An isoleucine on a helix near the C-terminus lies at the centre of this site, with small and nonpolar neighbours beside it and charged residues around the rim. It belongs to a response regulator transcription factor from the Terrabacteria group, and the sequence shown may be just one domain of that protein. The binder is a nanobody of 126 residues, numbered sequentially along its chain rather than by an antibody convention. All structures and binding outcomes described here are computed predictions, not measurements.

Target sequence: MMPQVFPELTDREREILNLIAQGYNNSDIAHRLVLSLKTVANHVSNIFSKLQVADRAQAIIRAREAGLGKE

Starting nanobody: QVQLVESGGGLVQAGGSLRLSCAVSGRDFSIFLMGWFRQAPGKEREFVAGIFWDDGIIYVADSAKGRFTISRDNAKNSVYLQMDSLKPEDTALYYCAALVRPPSARSRPGNLDLYWGQGTQVTVSS

Predicted starting complex, target first:
């Protein structure tokens, strides 16, 4: 059994983080997941809080390091 | 393919300065994001600073704000970390990281490759 990366994230948050790690901006994520931009922004804020990162660059690199962002 | 070469580390007294450099070499890539991470013995690797290549927006970790400045030279595919007011707590192995796109005709999200440098040691004595 393999531990799930970032177990503190919900499934939706993990899905969004995976797209962040692929380089998608909030507008692209909203379009791809059929969500409002506001909803995506709220999820991104929660993701950053749970990962204890201050910004998107940190989130992208940390997620890629953990193996996310690969299609 | 793509290689990262860091330089500029060394031994310095507290309060001193160092400038780290990282150059990306290779063929058939474009830089999306570059940054610096560091790892002290017995600690997890932590983010220090990053810069998005297209718009130049930067991010700096709270522990480094006001002391460290990240910059880039697009022509040389290089990123720099100016470290001022160094403290013994800044002692660590500093890694350059780069997210790059291949030059394929469809530079789509998800076509990013992550590369790490070998690391350059920074040691700050009191």
């Amino acid at each position: 059994m393999m531990p799930q990366v970032f177990p503190e994230l919900t499934d939706r948050e993990r899905e969004i983080l995976n797209l962040i790690a692929q380089g998608y901006n909030n507008s692209d994520i909203a379009h791809r997941l059929v969500l409002s931009l506001k909803t995506v922004a709220n999820h991104v804020s929660n993701i950053f809080s749970k990962l204890q990162v201050a910004d998107r660059a940190q989130a992208i690199i940390r997620a890629r390091e953990a193996g996310l962002g690969k299609e | 393919q793509v290689q990262l070469v860091e330089s500029g580390g060394g031994l310095v007294q507290a309060g001193g300065s160092l400038r780290l450099s990282c150059a990306v070499s290779g063929r058939d890539f474009s830089i999306f994001l570059m940054g610096w991470f560091r790892q002290a013995p017995g600690k997890e690797r932590e983010f220090v600073a990053g810069i998005f290549w297209d718009d130049g927006i930067i991010y700096v970790a709270d522990s480094a704000k006001g002391r460290f400045t990240i910059s880039r030279d697009n022509a040389k595919n290089s990123v720099y970390l100016q470290m001022d007011s160094l403290k013994p707590e800044d002692t660590a192995l500093y890694y350059c990281a780069a997210l790059v796109r291949p030059p394929s005709a469809r530079s789509r999200p998800g076509n990013l490759d992550l590369y790490w440098g070998q690391g350059t040691q920074v040691t700050v004595s009191s």

In the starting model, that isoleucine, I61, is surrounded by the binder's L33, F37, L99 and W116. The binder's F52 rests on target A57 and I60, its Y59 covers D55 and A57, and its R45 forms a salt bridge with E65. CDR3 reaches across to target Q22, Y24 and R64. Every substitution is made in the binder, and each mutant is built on and compared with the best design so far, the current lead.

Should the binder carry Y59W, in CDR2, its predicted affinity for the target falls. The tyrosine lies against target D55 and A57, where a loop enters the helix. With tryptophan the binder has no reliable placement, perhaps because the larger ring is hard to accommodate at this polar corner. The starting design remains the lead.

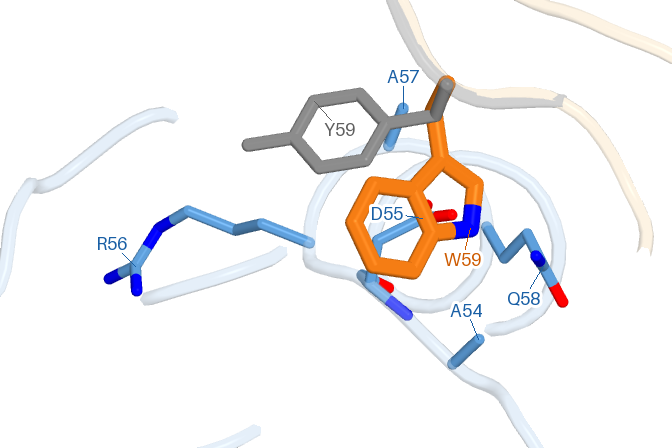
Y59W overlaid on the earlier pose near target D55, R56 and A57, with the old side chain gray, the new one orange and target residues blue. Throughout, dashed lines are the polar contacts of just the one model drawn; the description keeps to bonds found in a majority of the models.

Assuming the binder acquires Y59Q instead, the complex is expected to be more stable. Glutamine keeps the contact with target D55 and forms hydrogen bonds to the backbone of R56 and A57, which the tyrosine does not. The first turn of a helix often leaves backbone NH groups unpaired, and a slender side chain ending in an amide is a plausible partner for them. This mutant becomes the current lead.

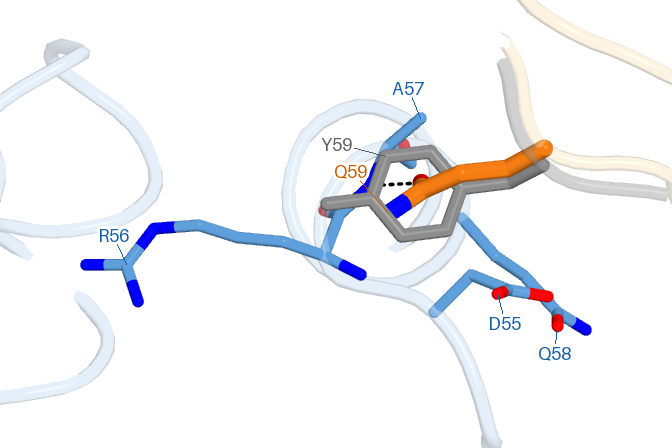
Y59Q beside target D55, R56 and A57.

Q59Y with N111E, when compared with the current lead, produces looser predicted binding. The first substitution removes the amide that bonds to the target backbone. The second puts an acid in CDR3 where asparagine only grazes target E71, itself acidic. No dependable pose emerges, and either lost hydrogen bonds or charge repulsion could contribute. Neither substitution is kept.

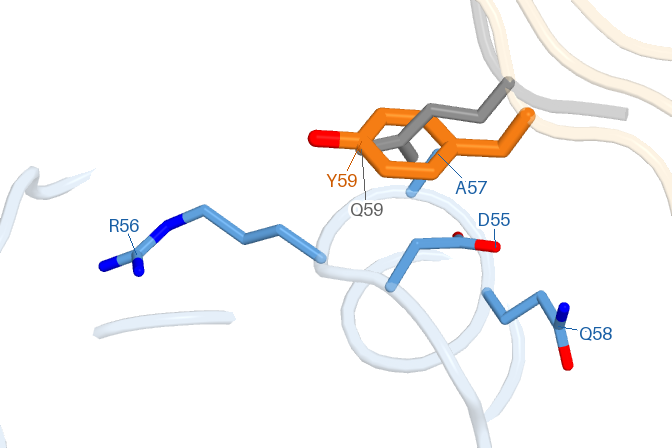
Q59Y beside target D55, R56 and A57.

With L33N and F52H in place, the binder is predicted to underperform the current lead by a wide margin. L33 in CDR1 and F52 in CDR2 together cover target A57 and I60, with L33 also touching I61. Their polar replacements leave the binding pose uncertain. Burying polar groups against hydrocarbon is probably costly here, although the two effects cannot be separated, and the pair is dropped.

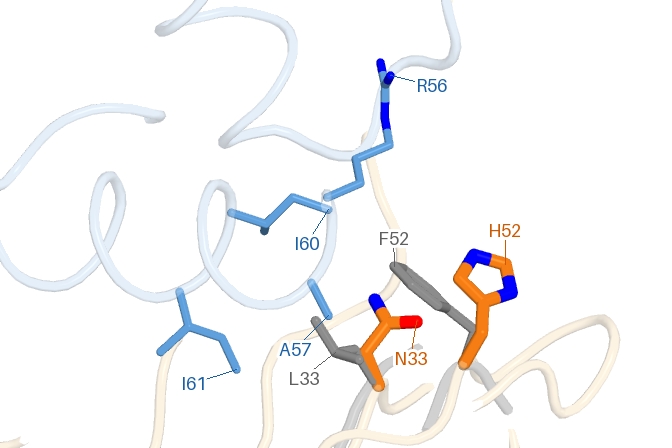
L33N and F52H overlaid on the earlier pose near target A57, I60 and I61.

Consider G110L, in CDR3. It leaves predicted binding about the same. Glycine forms a main-chain hydrogen bond with the backbone of target Q22, whereas leucine rests against that residue without the bond. One kind of contact seems to compensate for the other, and the lead keeps its glycine.

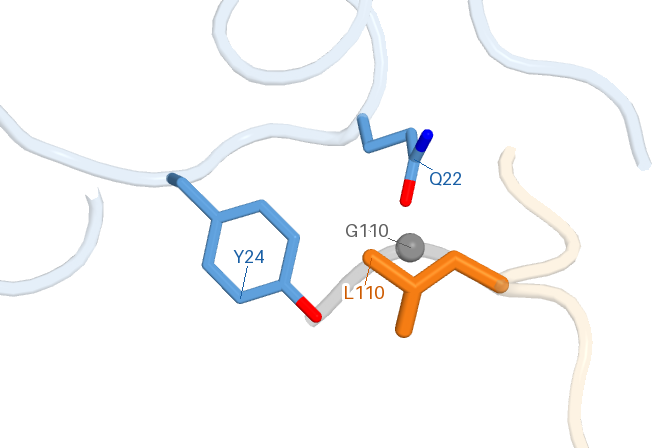
G110L beside target Q22 and Y24.

Should the binder carry Q59M and N111G, its predicted affinity falls sharply. Methionine has roughly the reach of glutamine but cannot reproduce its hydrogen bonds to the backbone of target R56 and A57. Glycine removes the side chain that brushes E71 and may loosen CDR3. The model cannot place this mutant with confidence, and either change could be responsible. Both are discarded.

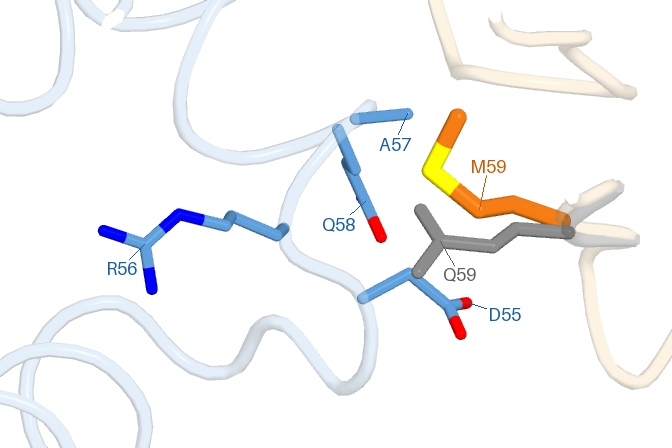
Q59M overlaid on the earlier pose near target D55, R56 and A57.

Assuming the binder acquires D113E, the modelled complex is about as stable as before. This CDR3 aspartate only skims target R64, and glutamate does the same despite its extra length. Opposite charges in the same neighbourhood do not necessarily form a salt bridge. The lead is unchanged.

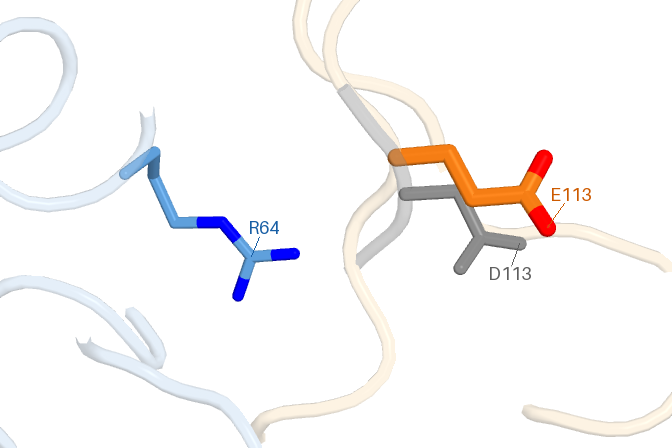
D113E beside target R64.

P109V with N111T, set against the current lead, produces tighter predicted binding. Valine takes over proline's packing on target Y24, and threonine, like asparagine, has only a glancing contact with E71. The differences lie elsewhere: binder Q59 gains packing on target R56 and binder L99 on I61, while G110 loses its hydrogen bond to target Q22 and L114 its contact with R64. The two CDR3 changes may let the binder settle a little differently, but neither can be credited alone. Both enter the current lead.

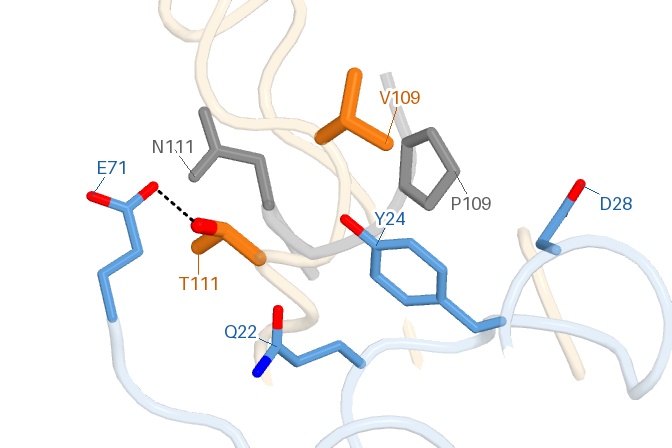
P109V and N111T near target Q22, Y24, D28 and E71.

With Q59Y alone in place, the binder falls far behind the current lead in predicted binding. Glutamine here lies against target D55 and R56 and bonds to the backbone of R56 and A57, while the tyrosine mutant has no trustworthy pose. The starting design does accommodate tyrosine, so the result is better read as evidence for the value of the amide than as proof that a ring cannot fit. Q59 stays.

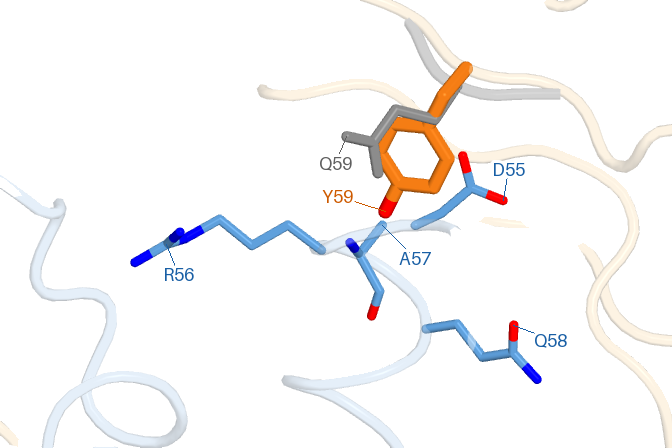
Q59Y overlaid on the earlier pose near target D55, R56 and A57.

Take S30R, in CDR1. It is predicted to help binding, although neither serine nor arginine makes lasting contact with the target. New interactions appear in CDR3 instead: R108 forms a salt bridge with target D28, G110 regains its backbone hydrogen bond with Q22, and T111 bonds to the backbone of E71. The contacts do not reveal how position 30 brings this about. The mutant becomes the current lead.

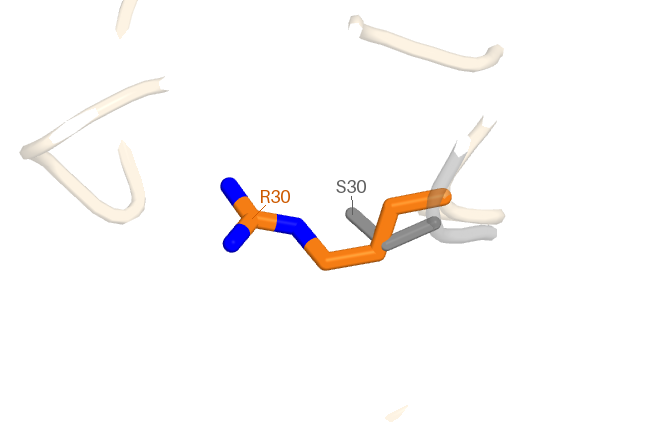
S30R, with no target residue close enough to be drawn.

Should the binder carry G110A, its affinity is expected to fall. The backbone hydrogen bond with target Q22 gives way to faint contact with Q22 and E71, and the R108 salt bridge and T111 hydrogen bond disappear too. Leucine is tolerated here in an earlier lead, so simple crowding is an unconvincing explanation. Alanine may disturb the loop's present arrangement without supplying leucine's compensating packing. Glycine is retained.

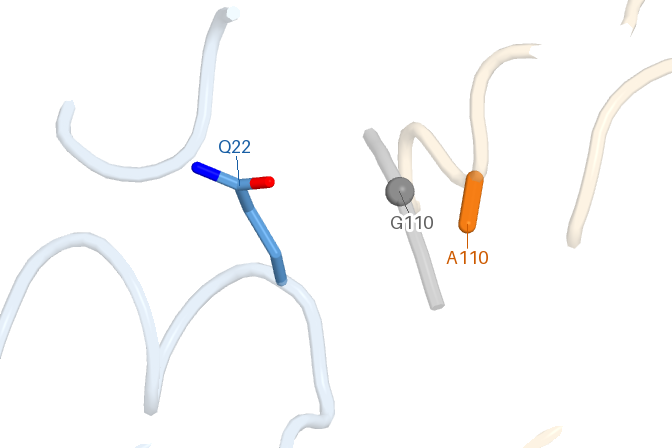
G110A beside target Q22.

Assuming the binder acquires F32S and L99V, the complex is predicted to be much less stable. F32 in CDR1 lies over target G23 and I60, while L99 in CDR3 spans I60, I61 and R64. Both replacements are smaller, and the mutant finds no well-defined pose. Reduced cover of the nonpolar patch is a likely cause, but this pair does not show which loss matters more. It is not carried forward.

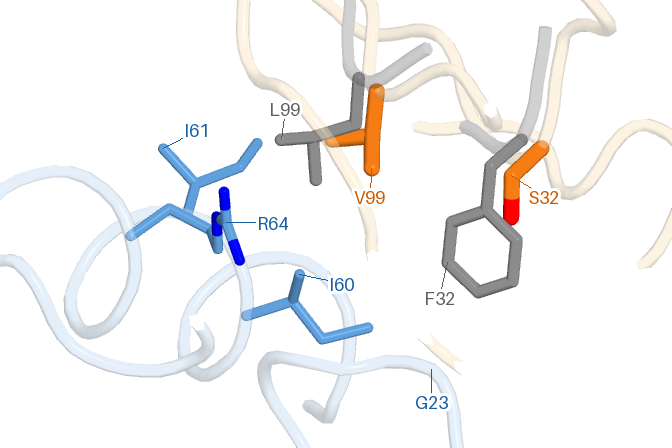
F32S and L99V near target G23, I60, I61 and R64.

L33G with L114R, when compared with the current lead, produces far looser predicted binding. Glycine strips away the side chain covering target A57, I60 and I61. At position 114 in CDR3, arginine replaces a leucine lying against I61 and E65, bringing a charge near a possible partner but also near hydrocarbon and the positive R64. The pose becomes unreliable, with either change a possible cause, and both leucines stay.

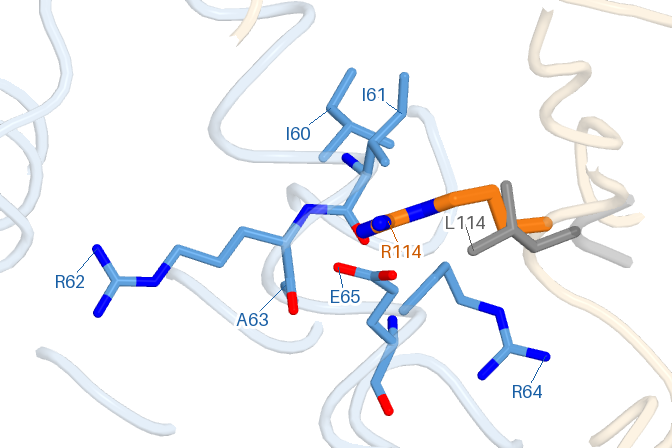
L114R overlaid on the earlier pose near target I61, R64 and E65.

With Q59Y made on this lead, which now carries R30, the binder is again predicted to underperform badly. The glutamine's contact with target D55 and its bonds to the R56 and A57 backbone give way to an uncertain placement. The interactions gained in CDR3 apparently cannot make up for losing this anchor, and Q59 is kept.

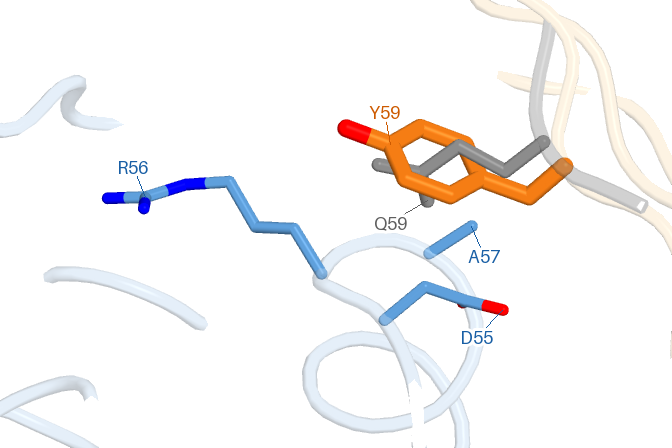
Q59Y beside target D55, R56 and A57.

Consider L33I. It severely hurts predicted binding. Leucine fits against target A57, I60 and I61, whereas its isomer yields no convincing pose. Isoleucine is equally large and similarly hydrophobic but branches closer to the backbone, which suggests that this position depends on shape as well as nonpolar character. The earlier mutants containing N33 or G33 are consistent with that reading, and leucine remains.

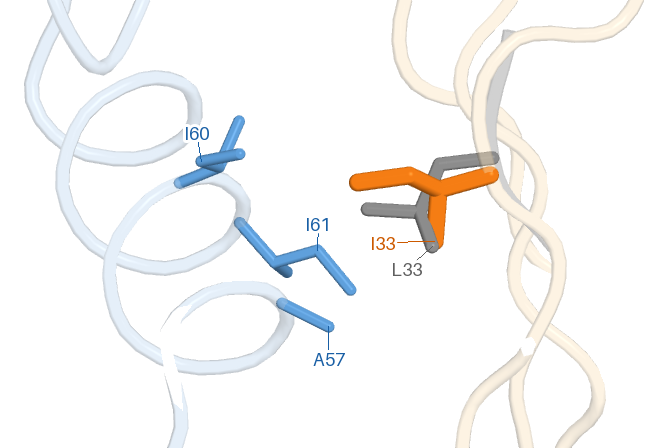
L33I beside target A57, I60 and I61.

Should the binder carry R108H, in CDR3, its predicted affinity falls. Arginine forms a salt bridge with target D28, while histidine, shorter and mostly uncharged at neutral pH, holds no persistent contact. Binder L33 also loses its packing on target I60. Length and positive charge both seem useful for reaching this aspartate, and the lead keeps R108.

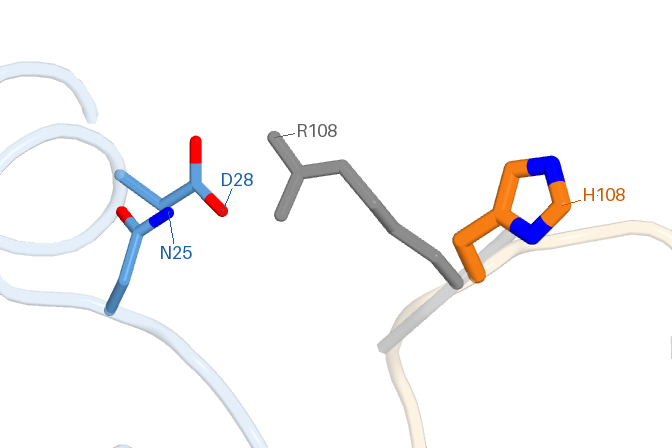
R108H near target N25 and D28.

Assuming the binder acquires L114N, the modelled complex is far less stable. Leucine lies against target I61 and E65, and with asparagine the binder cannot be placed reliably. This single substitution points to a need for nonpolar cover at that edge of I61, which would also fit the earlier mutant containing R114. It is not adopted.

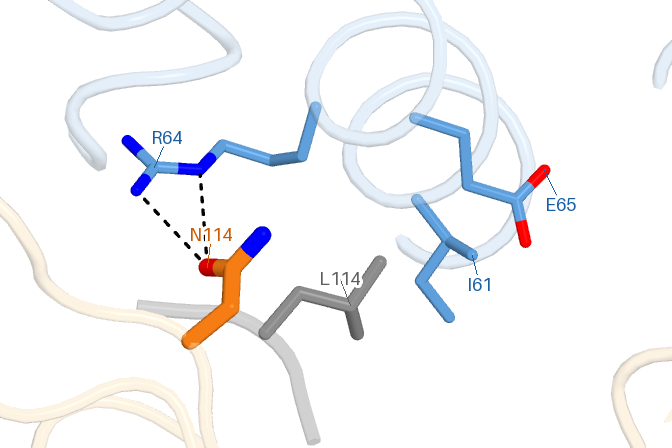
L114N beside target I61, R64 and E65.

I57T with P103R, set against the current lead, produces tighter predicted binding. Neither binder position, 57 in CDR2 or 103 in CDR3, touches the target consistently before or after, so the contacts do not explain the gain. Effects on loop shape or overall charge are possible, but the contributions cannot be told apart. Both substitutions join the current lead.

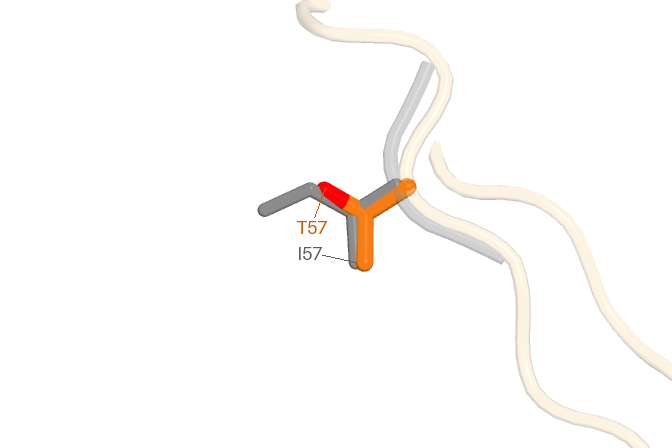
I57T and P103R, with no target residue close enough to be drawn.

With L99T in place, the binder roughly matches the current lead in predicted binding. Leucine's packing on target I60, I61 and R64 shrinks to a light touch on I61. Binder F32 loses contact with I60, but L114 gains contact with R64, perhaps offsetting some of the loss. Tolerance of a small branched residue here hints that F32S matters more than L99V in their earlier pairing, though neither is tested alone. The lead retains L99.

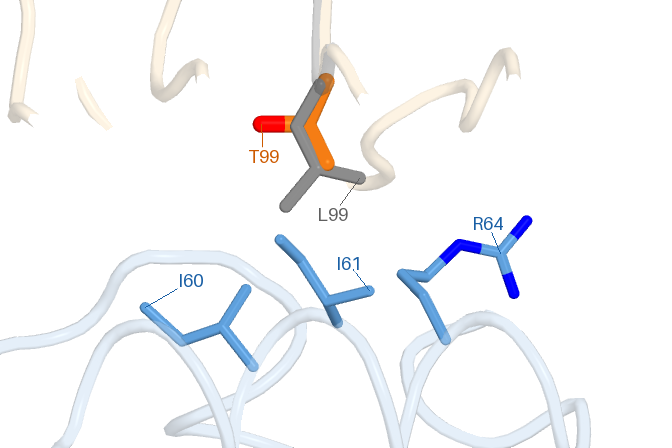
L99T beside target I60, I61 and R64.

The best design overall carries S30R, I57T, Y59Q, P103R, P109V and N111T. It is predicted to bind far better than the starting nanobody, and its interface is modelled with confidence.

Final nanobody: QVQLVESGGGLVQAGGSLRLSCAVSGRDFRIFLMGWFRQAPGKEREFVAGIFWDDGTIQVADSAKGRFTISRDNAKNSVYLQMDSLKPEDTALYYCAALVRPRSARSRVGTLDLYWGQGTQVTVSS

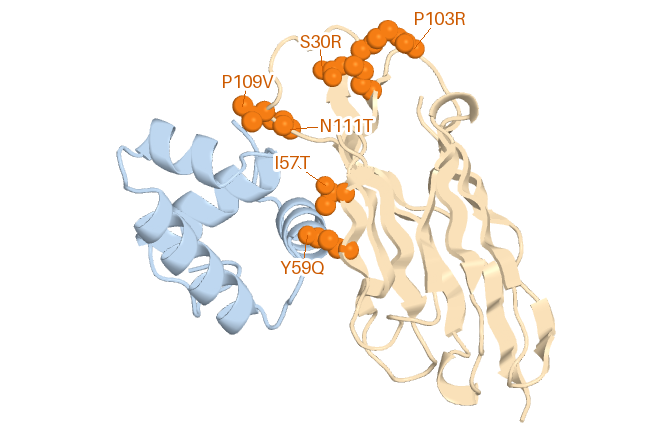
The whole final complex, with the target pale blue, the binder pale orange and the side chains that differ from the start as orange spheres.

For this target, the predictions favor close nonpolar cover of A57, I60 and I61. Leucine at binder positions 33 and 114 is the best-supported requirement, while position 99 accepts threonine. The aromatic F32, F37, F47, F52 and W116 complete the surface, although none is tested alone. At the start of the target's helix, the predictions favor glutamine at binder position 59, whose amide can bond to the backbone of R56 and A57.

Around the rim, the favored design pairs arginine at 108 with target D28 and keeps the untested R45 salt bridge with E65. Its CDR3 lays V109 on target Y24 and forms hydrogen bonds from R101 and G110 to the Q22 backbone, from T111 to the backbone of G69 and E71, and from the L112 backbone to R64. R30 and the pair T57 and R103 are also favored, for reasons that direct contacts do not supply. The predictions argue against aromatic rings at 59, isoleucine at 33, asparagine at 114, histidine at 108 and alanine at 110, and more tentatively against small or polar replacements at 32, 33 and 52.